# Designing a minibinder for an acyl-homoserine-lactone synthase

The starting design is a 63-residue minibinder that lays four strands and nearby loops against an acyl-homoserine-lactone synthase from Rhizobiales bacterium UBA3134.

Target: MIHVVTKANRAIYQEQMEEQFHIRHDIYVKQRKWMDLDRPDGREIDQFDNDDATYLLMLEDNRVIGGSRFVPTIKPHLMSEVFAFLANVRGVQRGHDIVEWTRIFIVPEKRSVFNLKKMYAGVLEYCLNEGFNTITIVMETWWIPRFLELGWDVIPLGEPMMHDNMEIIAVMVNI

Starting binder: MSRLLAIYEYEDSDGERYMLFLFREDDGEREWVVKSSDSTVEYLTDEEVRERFPDLDFDRPLF

Binder residues F21, F23, V33, V41 and Y43 cover the target's helical surface from T141 to E149, while L4, I7, M19 and F63 meet its stretch around P156 and P160. Salt bridges join binder R3 to target E167 and binder K35 to target D153.

All structures are predicted, and changes in binding are judged by a computed score rather than by experiment. Each variant mutates the best design so far, initially the starting binder.

## Variant 1

What follows from E to S at position 9 and K to V at position 35?

Result: The variant is far inferior by the score and cannot be placed reliably on the target. Binder E9 only grazed target R90, whereas K35 lay against L148 and G151 and paired with D153. Losing the lysine is the likelier cause, though the mutations are not separated here.

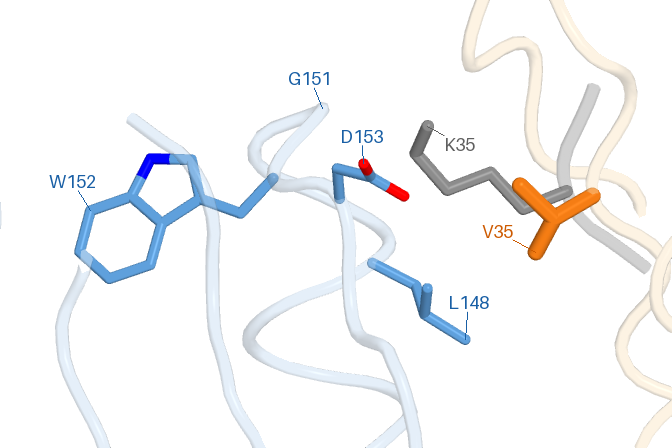
K to V at position 35, with the old side chain gray, the new one orange and target L148, G151, W152 and D153 blue. Here and below, any dashes link polar atoms that lie close in one sampled model; some don't hold up in repeat predictions, and the text doesn't count them.

## Variant 2

How do R to Q at position 3 and F to N at position 63 fare?

Result: By the score, this pair is far inferior. Neutral glutamine gives up the salt bridge to target E167. Asparagine touches target E159 and P160 but lacks the ring's contacts with V89, P156 and G158. Either loss could matter.

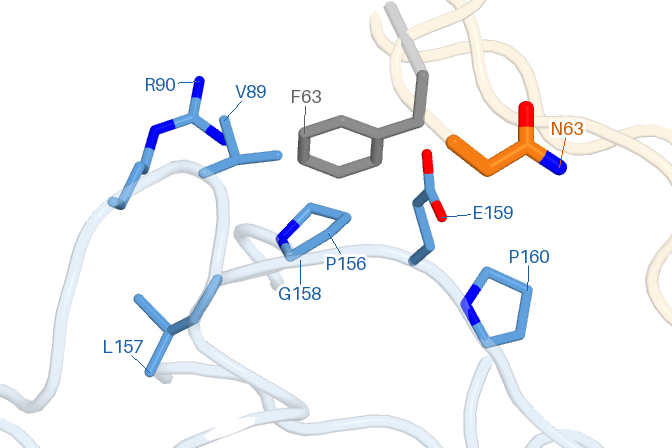
F to N at position 63, near target V89, P156, E159 and P160.

## Variant 3

What about L to F at position 4 with E to N at position 9?

Result: The design is far inferior by the score, and its bound position is uncertain. Binder L4 sat against target T141 and P160, where a ring may be too bulky, but the second mutation could contribute.

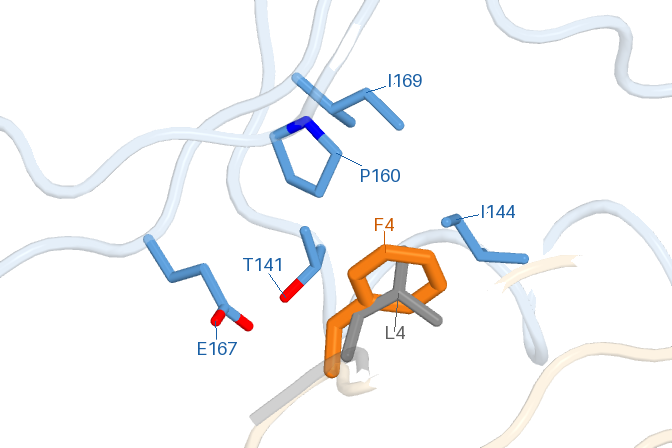
L to F at position 4, near target T141, P160 and E167.

## Variant 4

What does S to A at position 36 do?

Result: The score is essentially unchanged, and the mutation is not kept. Neither loop residue contacts the target steadily, although binder M19 loses touch with target P156.

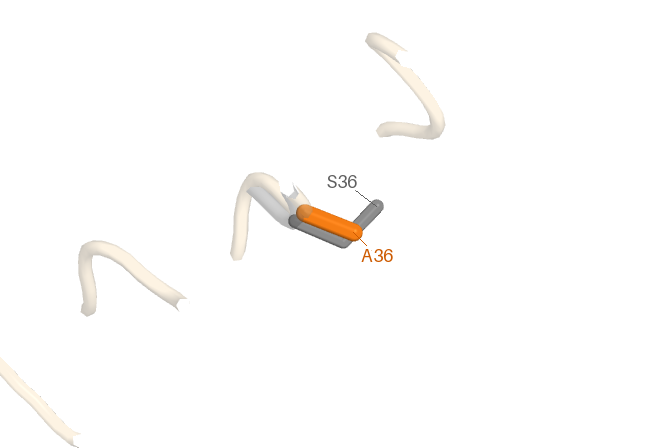
S to A at position 36, with no target residue close enough to draw.

## Variant 5

How does S to G at position 39 compare?

Result: It is about level by the score, so serine stays. Its hydrogen bond to the backbone of target G151 disappears in the variant. New contacts may compensate: binder K35 bonds to the backbone of target W152, and binder M1 meets target M162.

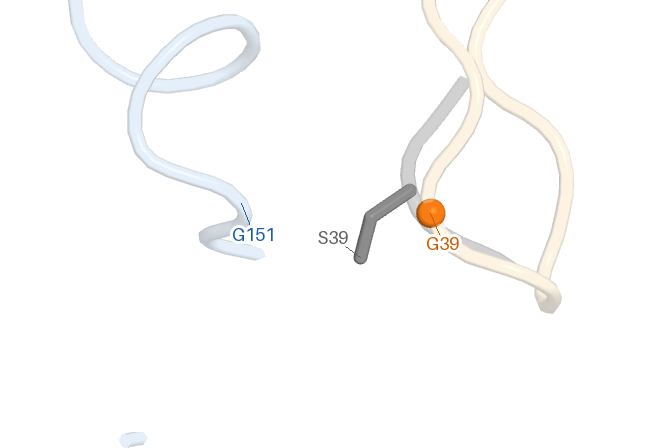
S to G at position 39, beside target G151.

## Variant 6

What happens with F to I at position 23 and K to R at position 35?

Result: Together they are far inferior by the score, with no dependable model of the complex. Binder F23 covered target T141, I144 and P145, which isoleucine may be too small to span. Arginine keeps the charge at 35 but changes its shape, so either mutation could be responsible.

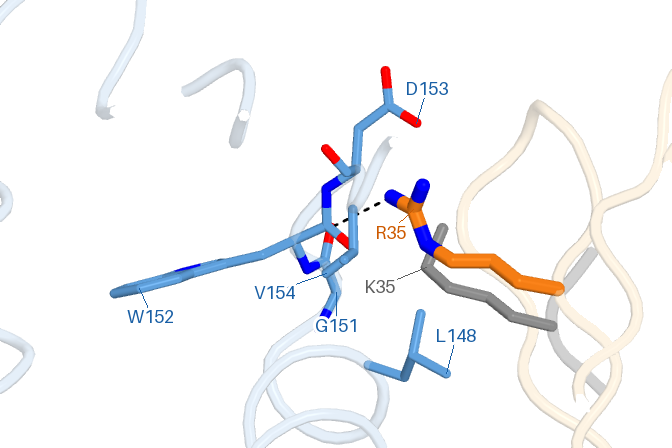
K to R at position 35, near target L148, G151 and D153.

## Variant 7

What is the effect of F to L at position 21?

Result: Leucine is inferior by the score. It keeps contact with target I144 but no longer reaches L148, suggesting that this hydrophobic patch suits a broad aromatic side chain.

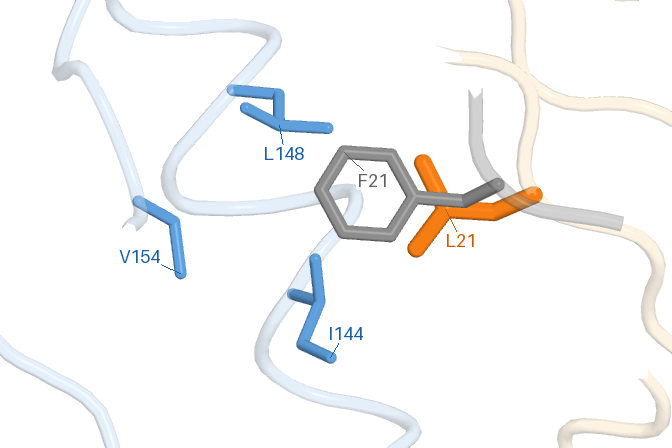
F to L at position 21, near target I144, L148 and V154.

## Variant 8

How do R to G at position 3 and I to M at position 7 perform?

Result: The score marks this variant as inferior. Glycine cannot form the salt bridge to target E167, while methionine still touches target P156. The missing charge is a plausible cause, though binder M19 and F63 also lose contacts.

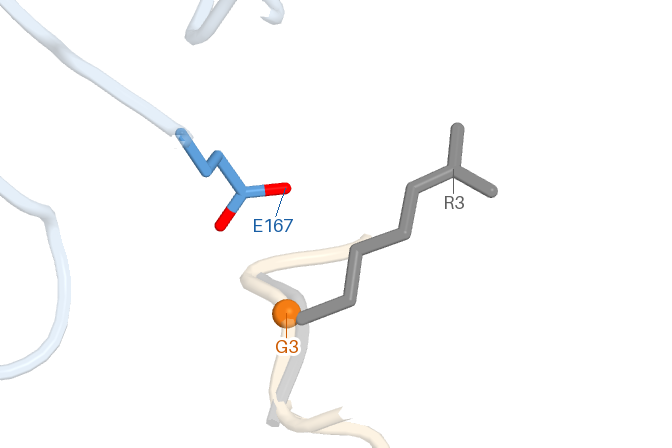
R to G at position 3, beside target E167.

## Variant 9

What comes of R to Y at position 3 and E to Y at position 9?

Result: This combination is far inferior by the score, and the binder has no clear placement. Tyrosine lacks the positive charge that paired with target E167, but its effect at 3 cannot be separated from its effect at 9.

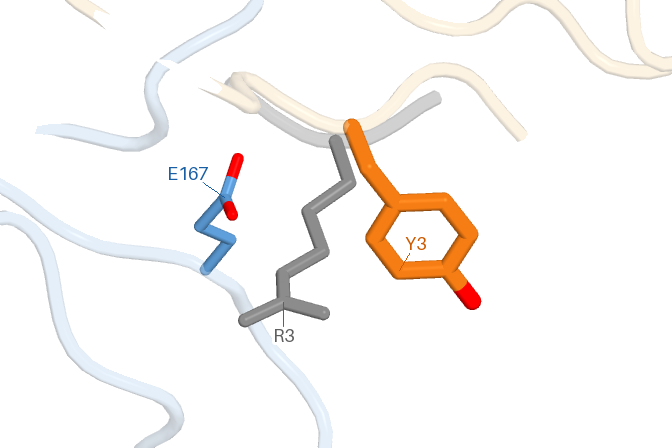
R to Y at position 3, beside target E167.

## Variant 10

Where do V to I at position 41 and F to H at position 63 leave the design?

Result: They leave it far inferior by the score, without a trustworthy bound structure. Binder V41 rested on target L148 and E149, and binder F63 on the surface around P156. Extra bulk at 41 or a smaller, more polar ring at 63 might disturb the fit.

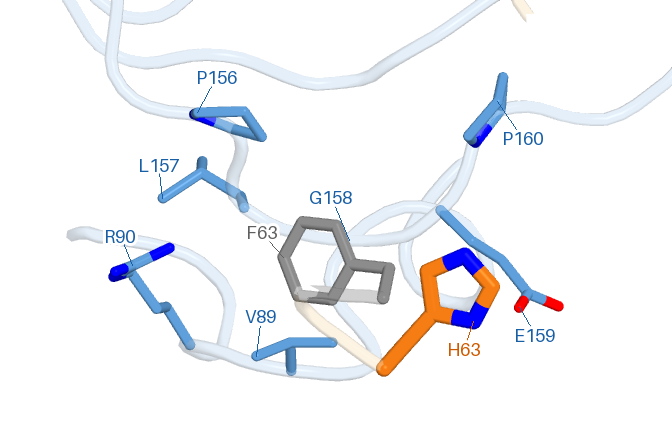
F to H at position 63, near target V89, P156, G158 and E159.

## Variant 11

How does the design respond to L to N at position 4?

Result: It becomes inferior by the score. Binder L5 takes over the contacts with target T141 and P160 and the backbone hydrogen bond to E167, while binder R3 loses its salt bridge. The strand appears to slip, suggesting that this site prefers a hydrophobic occupant.

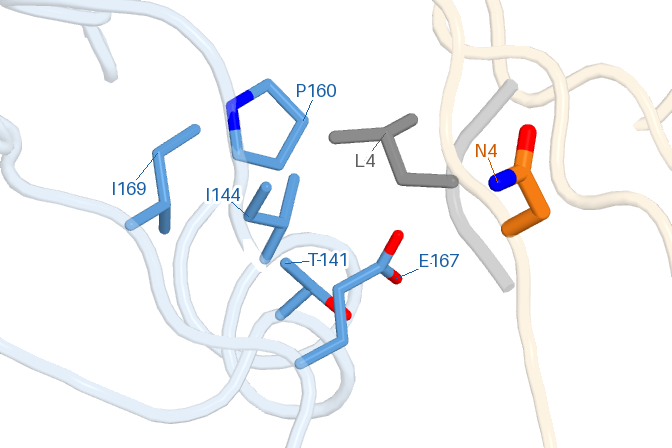
L to N at position 4, near target T141, P160 and E167.

## Variant 12

What do M to L at position 1 and I to L at position 7 bring?

Result: The pair is inferior by the score. Position 1 has no steady contact either way, and position 7 still meets target P156. Binder M19 loses P156 and binder K35 loses target G151, but the contacts do not show why.

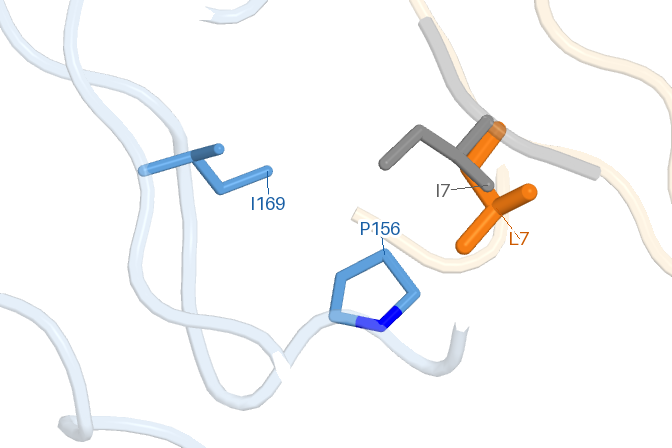
I to L at position 7, near target P156 and I169.

## Variant 13

How does I to T at position 7 fare?

Result: Threonine is superior by the score and is carried forward in the best design so far. It still touches target P156, and binder F21 now also reaches target V154 and P156, although binder F63 loses V89. Being smaller than isoleucine, leucine or methionine, threonine may give the ring at 21 room to settle.

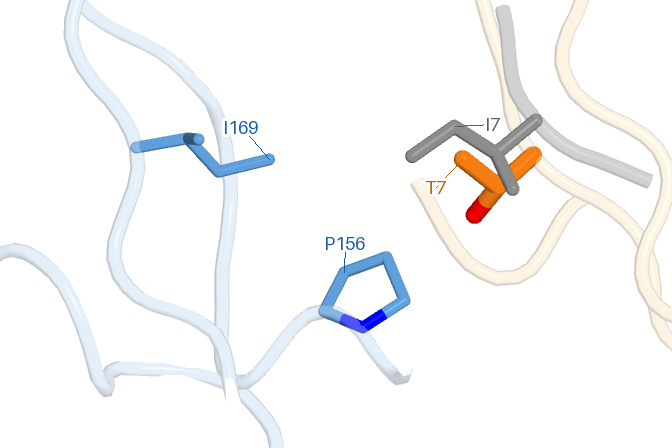
I to T at position 7, near target P156 and I169.

## Variant 14

What does K to V at position 35 do alone?

Result: By the score, it is far inferior. Valine still touches target L148 but loses G151 and the salt bridge to D153, and binder T7, F21 and V33 shed contacts too. Lysine's reach and positive charge appear important here.

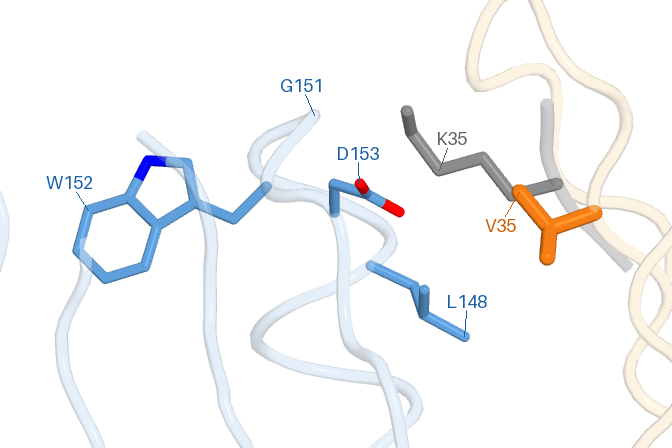
K to V at position 35, near target L148, G151 and D153.

## Variant 15

What about P to G at position 54 with R to K at position 60?

Result: The score holds about steady, and neither mutation is kept. These loop positions make no lasting target contact before or after, which probably explains the outcome.

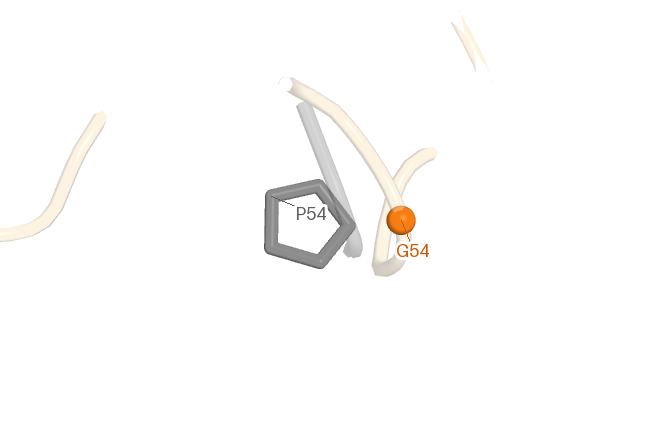
P to G at position 54, with no target residue close enough to draw.

## Variant 16

What follows from F to W at position 23?

Result: The two are comparable by the score, so phenylalanine stays. In the best design so far, binder F23 touches target I144 and P145. Tryptophan adds T141, but binder V33 loses P145, perhaps cancelling the gain.

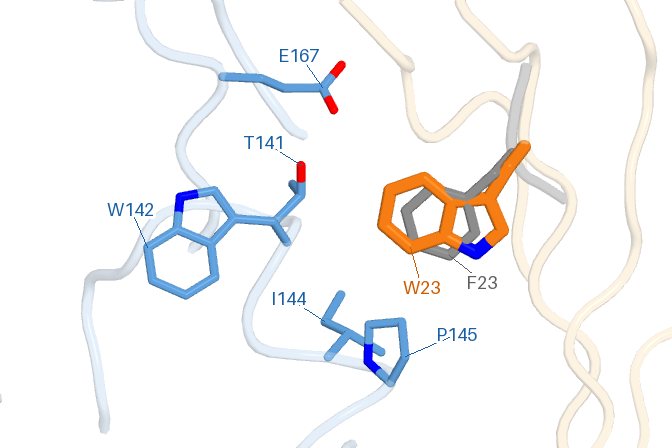
F to W at position 23, near target T141, I144 and P145.

## Variant 17

How do F to W at position 21 and F to Y at position 63 perform?

Result: This variant is superior by the score and becomes the best design so far. Tryptophan keeps target I144, V154 and P156 but leaves L148, while tyrosine retains P156, E159 and P160. Binder S37 gains a hydrogen bond to target D153, and binder L62 meets P156. These gains may outweigh binder T7 losing P156 and binder E9 losing a salt bridge to target R90. Neither mutation can be credited alone.

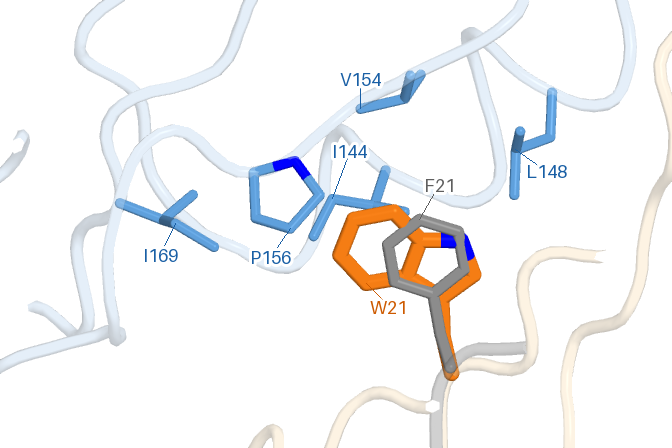
F to W at position 21, near target I144, L148, V154 and P156.

## Variant 18

What is the effect of W to Y at position 21?

Result: Tyrosine proves far inferior by the score. It touches target I144 and L148 and hydrogen-bonds to the backbone of V154, but no longer packs against V154 or P156. Binder M19, V33 and K35 also lose contacts. Accommodating a hydroxyl in this hydrophobic patch may distort the wider interface.

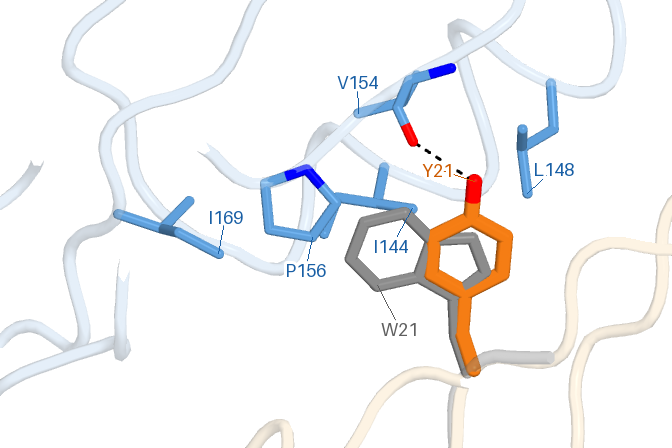
W to Y at position 21, near target I144, L148, V154 and P156.

## Variant 19

What happens with E to M at position 16 and W to F at position 21?

Result: The variant is roughly equal by the score and is not adopted. Position 16 makes no steady contact either way. Phenylalanine keeps target I144 and V154 and trades P156 for L148, suggesting that either ring can serve when the binder carries Y63.

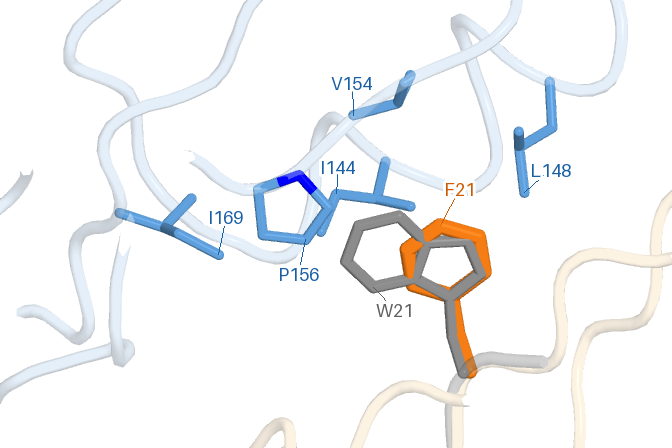
W to F at position 21, near target I144, L148, V154 and P156.

## The final design and what the target wants

The best design overall is variant 17, far superior to the start by the score and with a confidently predicted interface. It carries I to T at position 7, F to W at position 21 and F to Y at position 63.

Final binder: MSRLLATYEYEDSDGERYMLWLFREDDGEREWVVKSSDSTVEYLTDEEVRERFPDLDFDRPLY

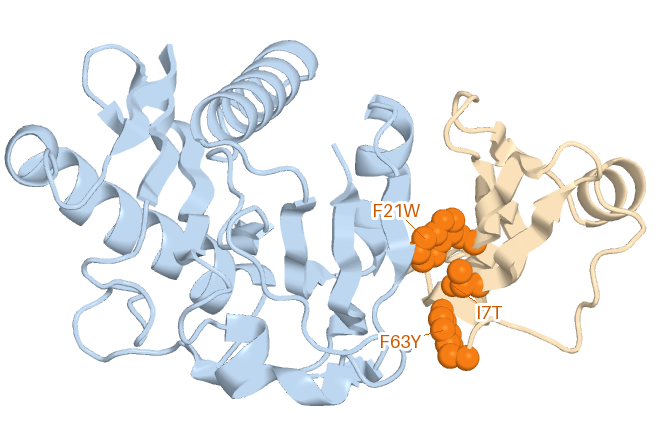
The final complex, with the target pale blue, the binder pale orange and side chains that differ from the start as orange spheres.

The predictions favor a hydrophobic center on the binder: W or F at 21 against target I144 and V154, F or W at 23 over I144 and P145, and leucine at 4 against T141 and P160. They also favor a small threonine at 7 and an aromatic ring at 63, tyrosine in the best design, along target P156 to P160. Binder V33, V41 and Y43 complete the cover of the target helix.

Around that center, predicted binding is best with lysine at 35 facing target D153 and, judging from paired mutations, arginine at 3 facing target E167. Binder positions 16, 36, 39, 54 and 60 tolerate the changes tried.

The predictions argue against valine at 35, asparagine at 4, and leucine or tyrosine at 21. Removing the charge at 3 or placing asparagine or histidine at 63 also looks unfavorable, though those changes appear only alongside other mutations.